The target is a DUF1993 domain-containing protein from Alphaproteobacteria, of which the sequence shown may be a single domain: MIENPNFDDVPISSIEHYLDQSGKLLEIVTQRPDAADLLAVQLAPDTFDTGFHLAVAIQFAARAVCIPGGATVPEIIEPYSITSLHALHREVLEALDNAPSIHWTSKVSHVAGNAHLTQTTADYVLRFAFPNMLFHLSQAYAGLRLSGLPIGKADFDGLHEY
The starting binder is a nanobody, numbered straight along its chain: QVKLEESGGGLVQAGGSLRLSCAASGRGLRFYDFGWFRQTPGKERELVAAISNEGDITHYADSVKGRFTISRDNAKSTVYLQMNSLKPEDTAVYYCAAKRLFYPYPYWGPGTQVTVSS

Predicted structure:
Amino acid sequence: MIENPNFDDVPISSIEHYLDQSGKLLEIVTQRPDAADLLAVQLAPDTFDTGFHLAVAIQFAARAVCIPGGATVPEIIEPYSITSLHALHREVLEALDNAPSIHWTSKVSHVAGNAHLTQTTADYVLRFAFPNMLFHLSQAYAGLRLSGLPIGKADFDGLHEY
Amino acid sequence: QVKLEESGGGLVQAGGSLRLSCAASGRGLRFYDFGWFRQTPGKERELVAAISNEGDITHYADSVKGRFTISRDNAKSTVYLQMNSLKPEDTAVYYCAAKRLFYPYPYWGPGTQVTVSS
Repeated sequence: MIENPNFDDVPISSIEHYLDQSGKLLEIVTQRPDAADLLAVQLAPDTFDTGFHLAVAIQFAARAVCIPGGATVPEIIEPYSITSLHALHREVLEALDNAPSIHWTSKVSHVAGNAHLTQTTADYVLRFAFPNMLFHLSQAYAGLRLSGLPIGKADFDGLHEY
Repeated sequence: QVKLEESGGGLVQAGGSLRLSCAASGRGLRFYDFGWFRQTPGKERELVAAISNEGDITHYADSVKGRFTISRDNAKSTVYLQMNSLKPEDTAVYYCAAKRLFYPYPYWGPGTQVTVSS
């Protein structure tokens, strides 16, 4: 079912698309007997694991859509297990369903690491939140690939066919 | 919030046809799978037909296969159930439901009565 979209909705529908893709990747991991080991994979010793990257990617979808209208964002609950990641994914889907309308010129104040930022909502969503969602989703994808999962770009973007 | 509203139910003679409609509203409807369920008094709801978010995968209960067709019209935000060759045992309240991915159906319409007379 497709709504009658307008250009103001495209950023939100793109975030929703990749939220779905994160769920599909999580489903692939869920079907594996070694799921816990897959979630524990690190691309380098000083980096966060695949489970962390999935959790943060999923949460960034809610940060992108919910924070501009002042709605709460589901909290990440450790450990990053199959159970907790599915719970988070469902909670974020519900949060997006209930999110207030976005006013693209309004201001968002937030923190990135030690940086205190104020951006328009458009700049917040398109320059900060959505790219960070994709960054973490890509890191999770890479960890799964490193682990030998036979996934490809179609599993990441849901658009490629081979 | 996804909201669902069924229409098109009513009384029909055995062998006849009805088309049920489910009007959907809410954000991100294109990402939802939809299903039609039915319930007779004293029994649990049963899945009758389901359609994937892309519209490319459908599923039917054995009791309706070949007689019922589920479809969706993205431009109208509407899901349909075409019911042909109706039988008295198809008499039930029919519910539209929506879900996302592998999660259970969280969204339901209020239902529409279908009565098939012999």
All the structures here are computer predictions, and each verdict on binding comes from how the predicted interface scored, not from a measurement.

The first variant carried Y103R, a mutation in CDR3 of the nanobody. It scored below the baseline, which at this point was the starting design. In the baseline, Y103 was hydrogen-bonded to the target's H89 and lay against H89, R90 and L93. The model could not place R103 reliably, so its new contacts can't be read. A likely reason for the drop is that arginine gave up the aromatic ring and brought a positive charge close to the target's own R90. The baseline kept Y103.

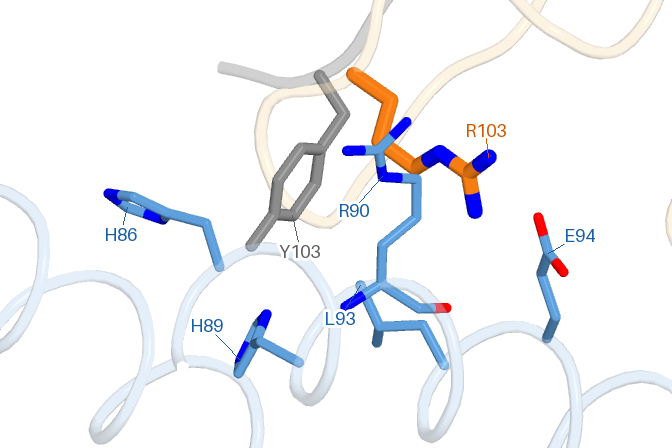
Close-up of Y103R laid onto the earlier design's pose, with the old side chain in gray, the new one in orange and the target's H86, H89, R90, L93 and E94 in blue. Throughout, dashed lines are the polar contacts of just the one model drawn; a bond that most other predictions lack is treated as absent in the text.

Next came R30S, in CDR1. The modelled interface improved greatly, and S30 was carried forward into the baseline. R30 had only grazed the target's M1, I2 and S13, and S30 made no lasting contact at all. Elsewhere, the binder's R100 now also lay against the target's E16. Perhaps a small, neutral serine simply sat more comfortably beside M1 and I2 than a long charged side chain did. The gain did not come from new contacts at position 30 itself.

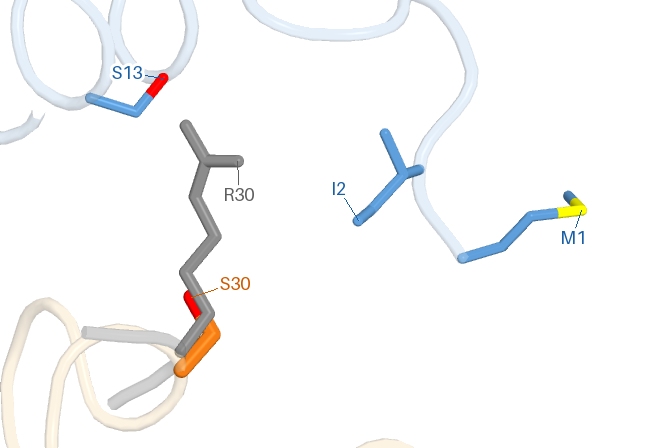
Close-up of R30S beside the target's M1, I2 and S13.

P104E followed, in the middle of CDR3. By the model, this variant was less likely to bind than the baseline, so P104 stayed. The proline had made only slight contact with the target's R90, and the glutamate made none that lasted. An acid near an arginine might have been expected to pair with it, but no such salt bridge appeared. The contacts lost were too minor to account for the result with any confidence.

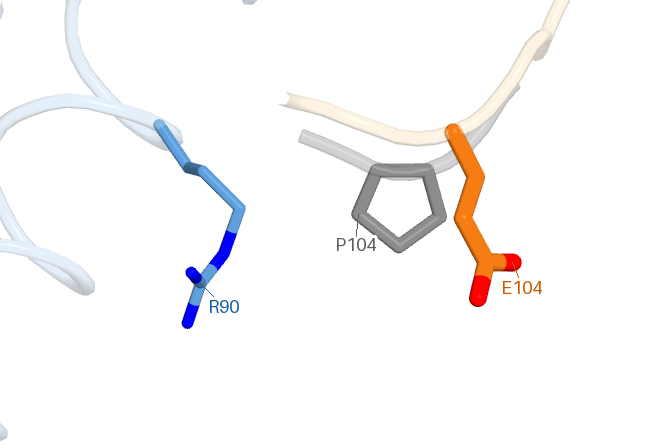
Close-up of P104E near the target's R90.

The mutation in the next variant was L101Y, also in CDR3. It scored far below the baseline. L101 had rested against the target's D20 and K24, while Y101 had no pose the model could settle on. Tyrosine is bulkier than leucine and carries a polar hydroxyl, so it may not have fitted the space the leucine filled. L101 was retained.

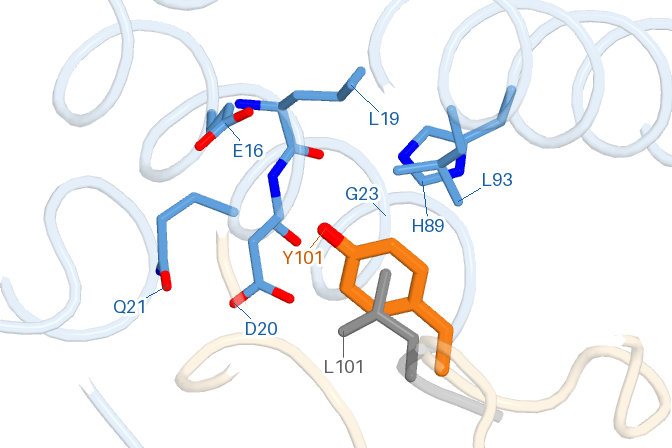
Close-up of L101Y with the target's E16, L19, D20, Q21, G23, H89 and L93.

Two mutations were then made together: D56G in CDR2 and P104D in CDR3. The pair scored below the baseline and was not kept. Position 56 had no stable contact with the target before or after. At position 104, the proline's faint touch on the target's R90 disappeared, and the aspartate put nothing in its place. A hydrogen bond between the binder's Y103 and the target's H86 was also lost, which may have contributed. Because the mutations came together, the harm can't be assigned to either one.

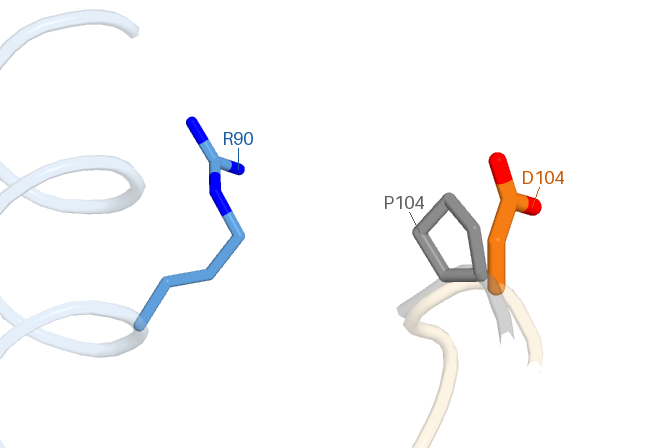
Close-up of P104D, from the variant D56G/P104D, near the target's R90.

L101I returned to position 101 with a much gentler swap. Even so, the modelled interface deteriorated, though less drastically than with tyrosine there. I101 still lay against the target's D20 but no longer reached K24, and the neighbouring R100 picked up packing against D20. Isoleucine is as greasy as leucine and the same size, but it branches closer to the backbone, so shape is the likelier problem. The baseline still had L101.

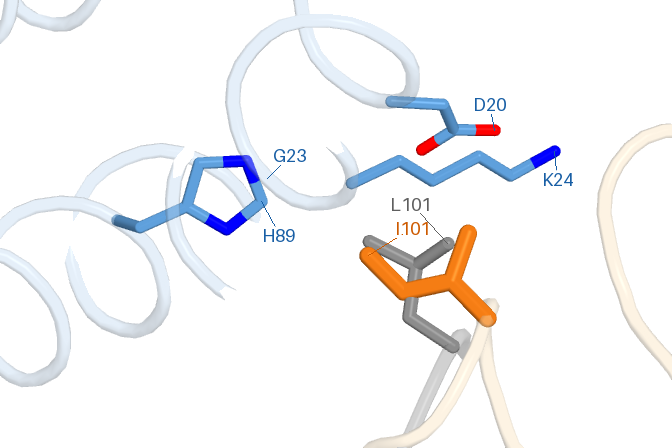
Close-up of L101I with the target's D20, G23, K24 and H89.

The following variant tested P106A, near the end of CDR3. It scored above the baseline, and A106 was carried forward alongside S30. Neither the proline nor the alanine had a stable contact with the target. The one recorded change was a loss: R100 no longer packed against the target's E16. The contacts therefore don't explain the gain. Alanine does leave a loop freer than proline, which may have mattered, but nothing here shows that it did.

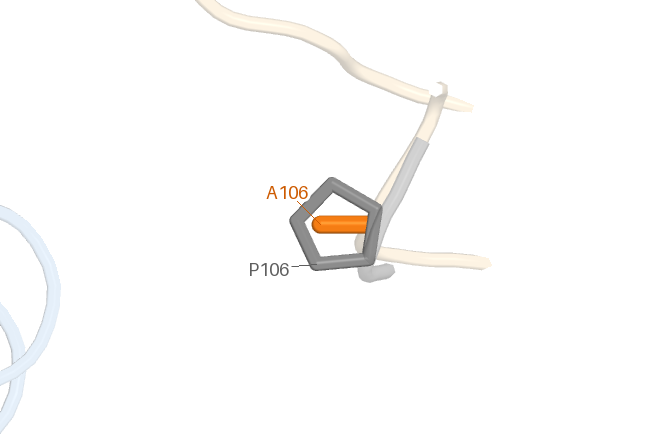
Close-up of P106A, with no target residue near enough to be drawn.

Y103S came next, at the CDR3 tyrosine already met. By the model, the variant was much less likely to bind. Y103 had again been hydrogen-bonded to the target's H89 and packed against H89, R90 and L93, and S103 could not be placed with confidence. Serine keeps a hydroxyl but has no ring, so the loss of the broad aromatic surface is the probable cause. Y103 stayed in the baseline.

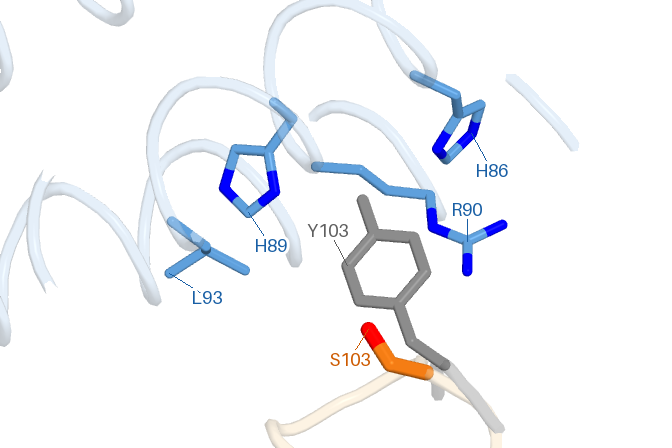
Close-up of Y103S laid onto the earlier design's pose, with the target's H86, H89, R90 and L93.

Beside it in CDR3, F102I was the next mutation. The modelled interface deteriorated badly. F102 had been packed against the target's G23, E27 and H86, whereas the position of I102 was too uncertain to interpret. Isoleucine is greasy too, but smaller and without an aromatic ring, so it probably could not cover the same surface. F102 was kept.

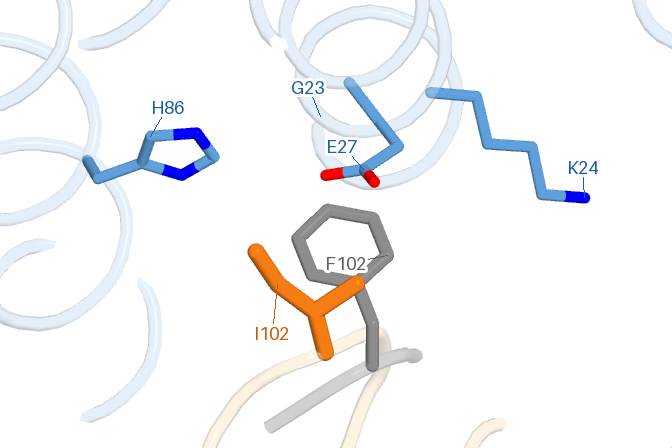
Close-up of F102I with the target's G23, K24, E27 and H86.

R27K in CDR1 and Y103N in CDR3 were then combined. This variant scored far below the baseline. The side chain of R27 had been hydrogen-bonded to the backbone of the target's L96, and Y103 had its usual contacts with H89, R90 and L93. Neither K27 nor N103 had a trustworthy pose. Asparagine, like the other replacements tried at position 103, lacks the tyrosine's ring, which fits the poor result. R27K was never tested alone, however, so its share is unknown. Both original residues remained.

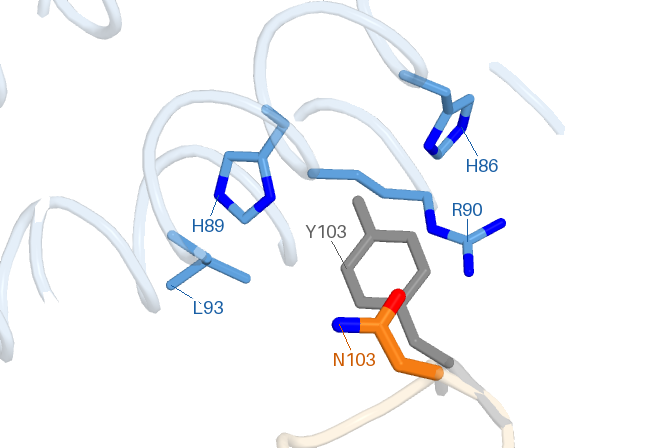
Close-up of Y103N, from the variant R27K/Y103N, laid onto the earlier design's pose with the target's H86, H89, R90 and L93.

L29F, in CDR1, was tried next. It scored below the baseline, which kept L29. The leucine had no stable contact with the target in this baseline, while the backbone of F29 formed a hydrogen bond to the target's E3. At the same time, the side chain of R100 lost its hydrogen bond to the backbone of E16. That trade may have been a poor one, with the bulkier ring disturbing contacts elsewhere.

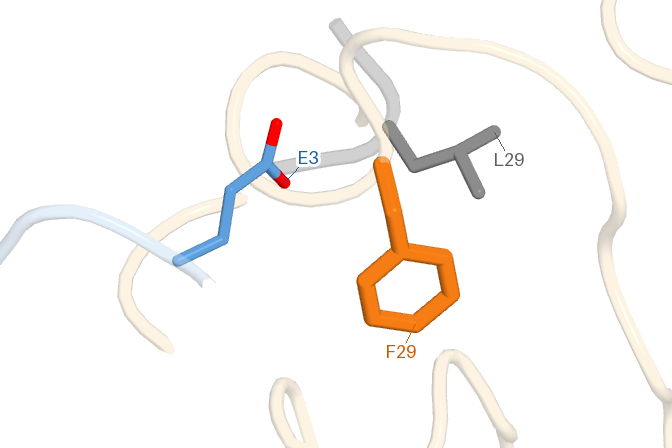
Close-up of L29F near the target's E3.

The next variant joined Y32R in CDR1 to P104E in CDR3. It was more likely to bind than the baseline, by the model, and both mutations were carried forward, joining S30 and A106. Y32 had been hydrogen-bonded to the target's D97, and R32 formed a salt bridge with the same residue. E104 again had no lasting contact. Opposite charges at positions 32 and 97 offer a plausible reason for the gain. Still, Y32R was not tested separately, and P104E had scored worse alone in an earlier baseline, so the credit can't be divided.

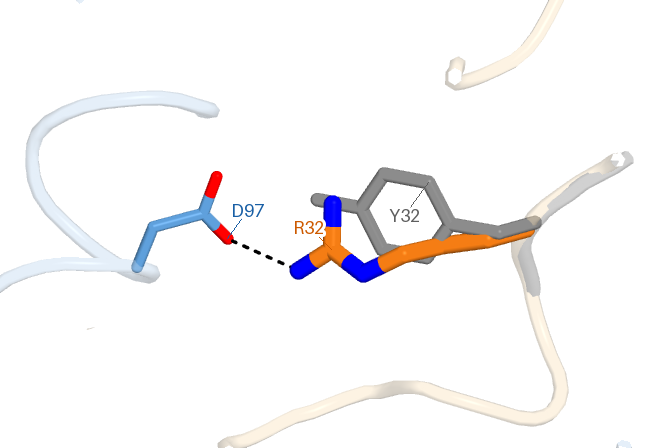
Close-up of Y32R, from the variant Y32R/P104E, with the target's D97.

G28S placed a small side chain on a CDR1 glycine. The result was a score far below the baseline, and G28 stayed. The glycine had just brushed the target's E16, and the pose of S28 was not reliable. Serine is only slightly larger and is uncharged, so the likeliest reading is that this spot had little room to spare, or needed glycine's flexibility.

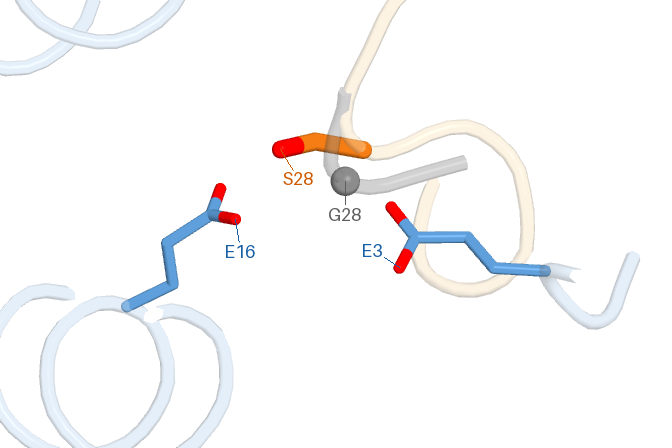
Close-up of G28S laid onto the earlier design's pose, with the target's E3 and E16.

N53W, in CDR2, introduced a large aromatic residue. The modelled interface became much worse, and N53 was retained. Neither the asparagine nor the tryptophan settled against the target. The only new contact was made by R27, which came to lie against the target's D97. The contacts don't account for so large a drop. A bulky, greasy side chain with nothing to pack against is a possible burden, but no more than that.

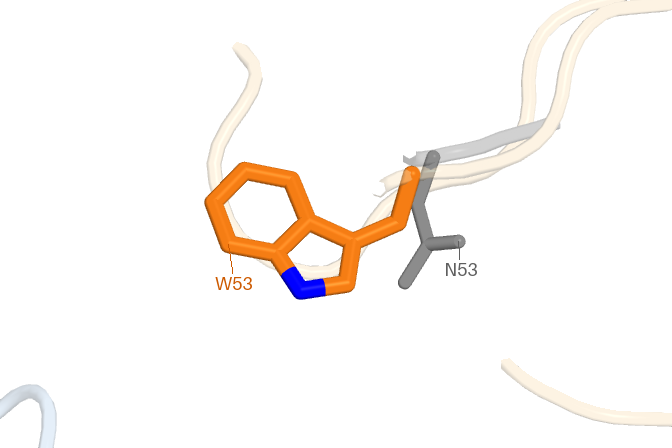
Close-up of N53W, with no target residue near enough to be drawn.

G28S and L29F were then made together in CDR1. The double variant was much less likely to bind, by the model, and neither mutation was adopted. G28 had made slight contact with the target's E16 and L29 none that lasted; both replacements were placed too uncertainly to read. Each mutation had already scored worse alone, L29F in an earlier baseline, so added bulk at these neighbouring positions seems to be poorly tolerated.

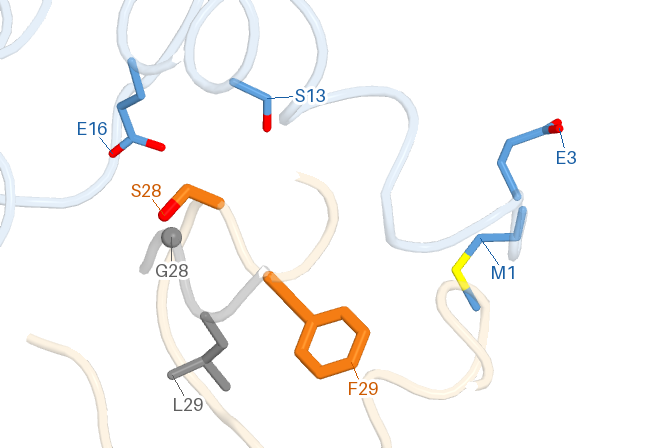
Close-up of G28S/L29F with the target's M1, E3, S13 and E16.

R100M changed the arginine at the start of the CDR3 contact region. It scored far below the baseline, which kept R100. That arginine had formed salt bridges with the target's E16 and D20, hydrogen-bonded to the backbone of E16 and packed against L93. M100 had no dependable pose. Methionine is long and flexible but uncharged, so it could not have replaced the salt bridges, which probably explains the fall.

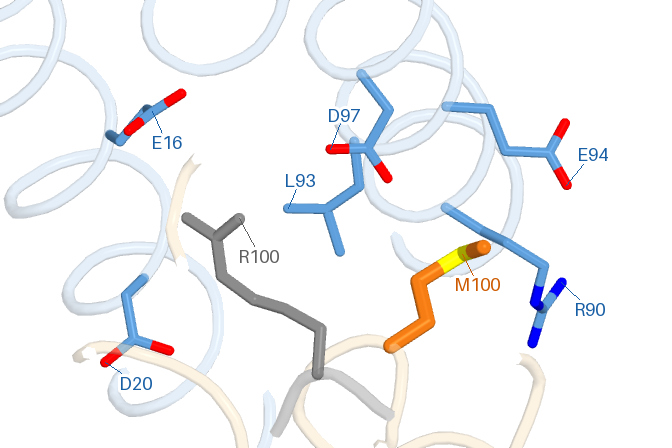
Close-up of R100M with the target's E16, D20, R90, L93, E94 and D97.

The best design overall was therefore the one carrying R30S/Y32R/P104E/P106A, which scored far above the starting design, though the model was only moderately confident in its interface: QVKLEESGGGLVQAGGSLRLSCAASGRGLSFRDFGWFRQTPGKERELVAAISNEGDITHYADSVKGRFTISRDNAKSTVYLQMNSLKPEDTAVYYCAAKRLFYEYAYWGPGTQVTVSS

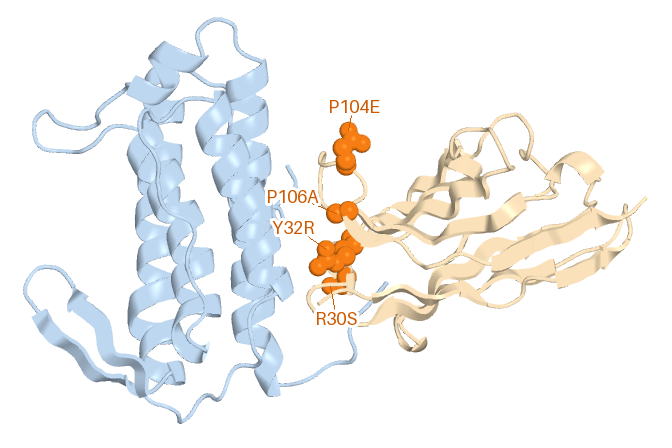
The whole final complex, with the target in pale blue, the binder in pale orange and the side chains that differ from the start as orange spheres.

What the predictions favor against this target is a CDR3 that keeps four neighbouring side chains. Position 100 wants a positive charge facing the target's E16 and D20; uncharged methionine was heavily penalised. Position 101 wants leucine, since both tyrosine and isoleucine scored worse. Position 102 favors phenylalanine over isoleucine, and position 103 wants tyrosine's ring against H89, R90 and L93: arginine and serine each failed to replace it, and asparagine fared badly in a pair.

In CDR1, arginine at position 32 looks well suited to the target's D97, though it was tested only together with P104E. Serine was strongly preferred to arginine at position 30. Glycine is best left at 28 and leucine at 29, and tryptophan at 53 in CDR2 is best avoided. Acids at 104 gave mixed results and never made a lasting contact, while alanine at 106 helped for reasons the contacts don't reveal.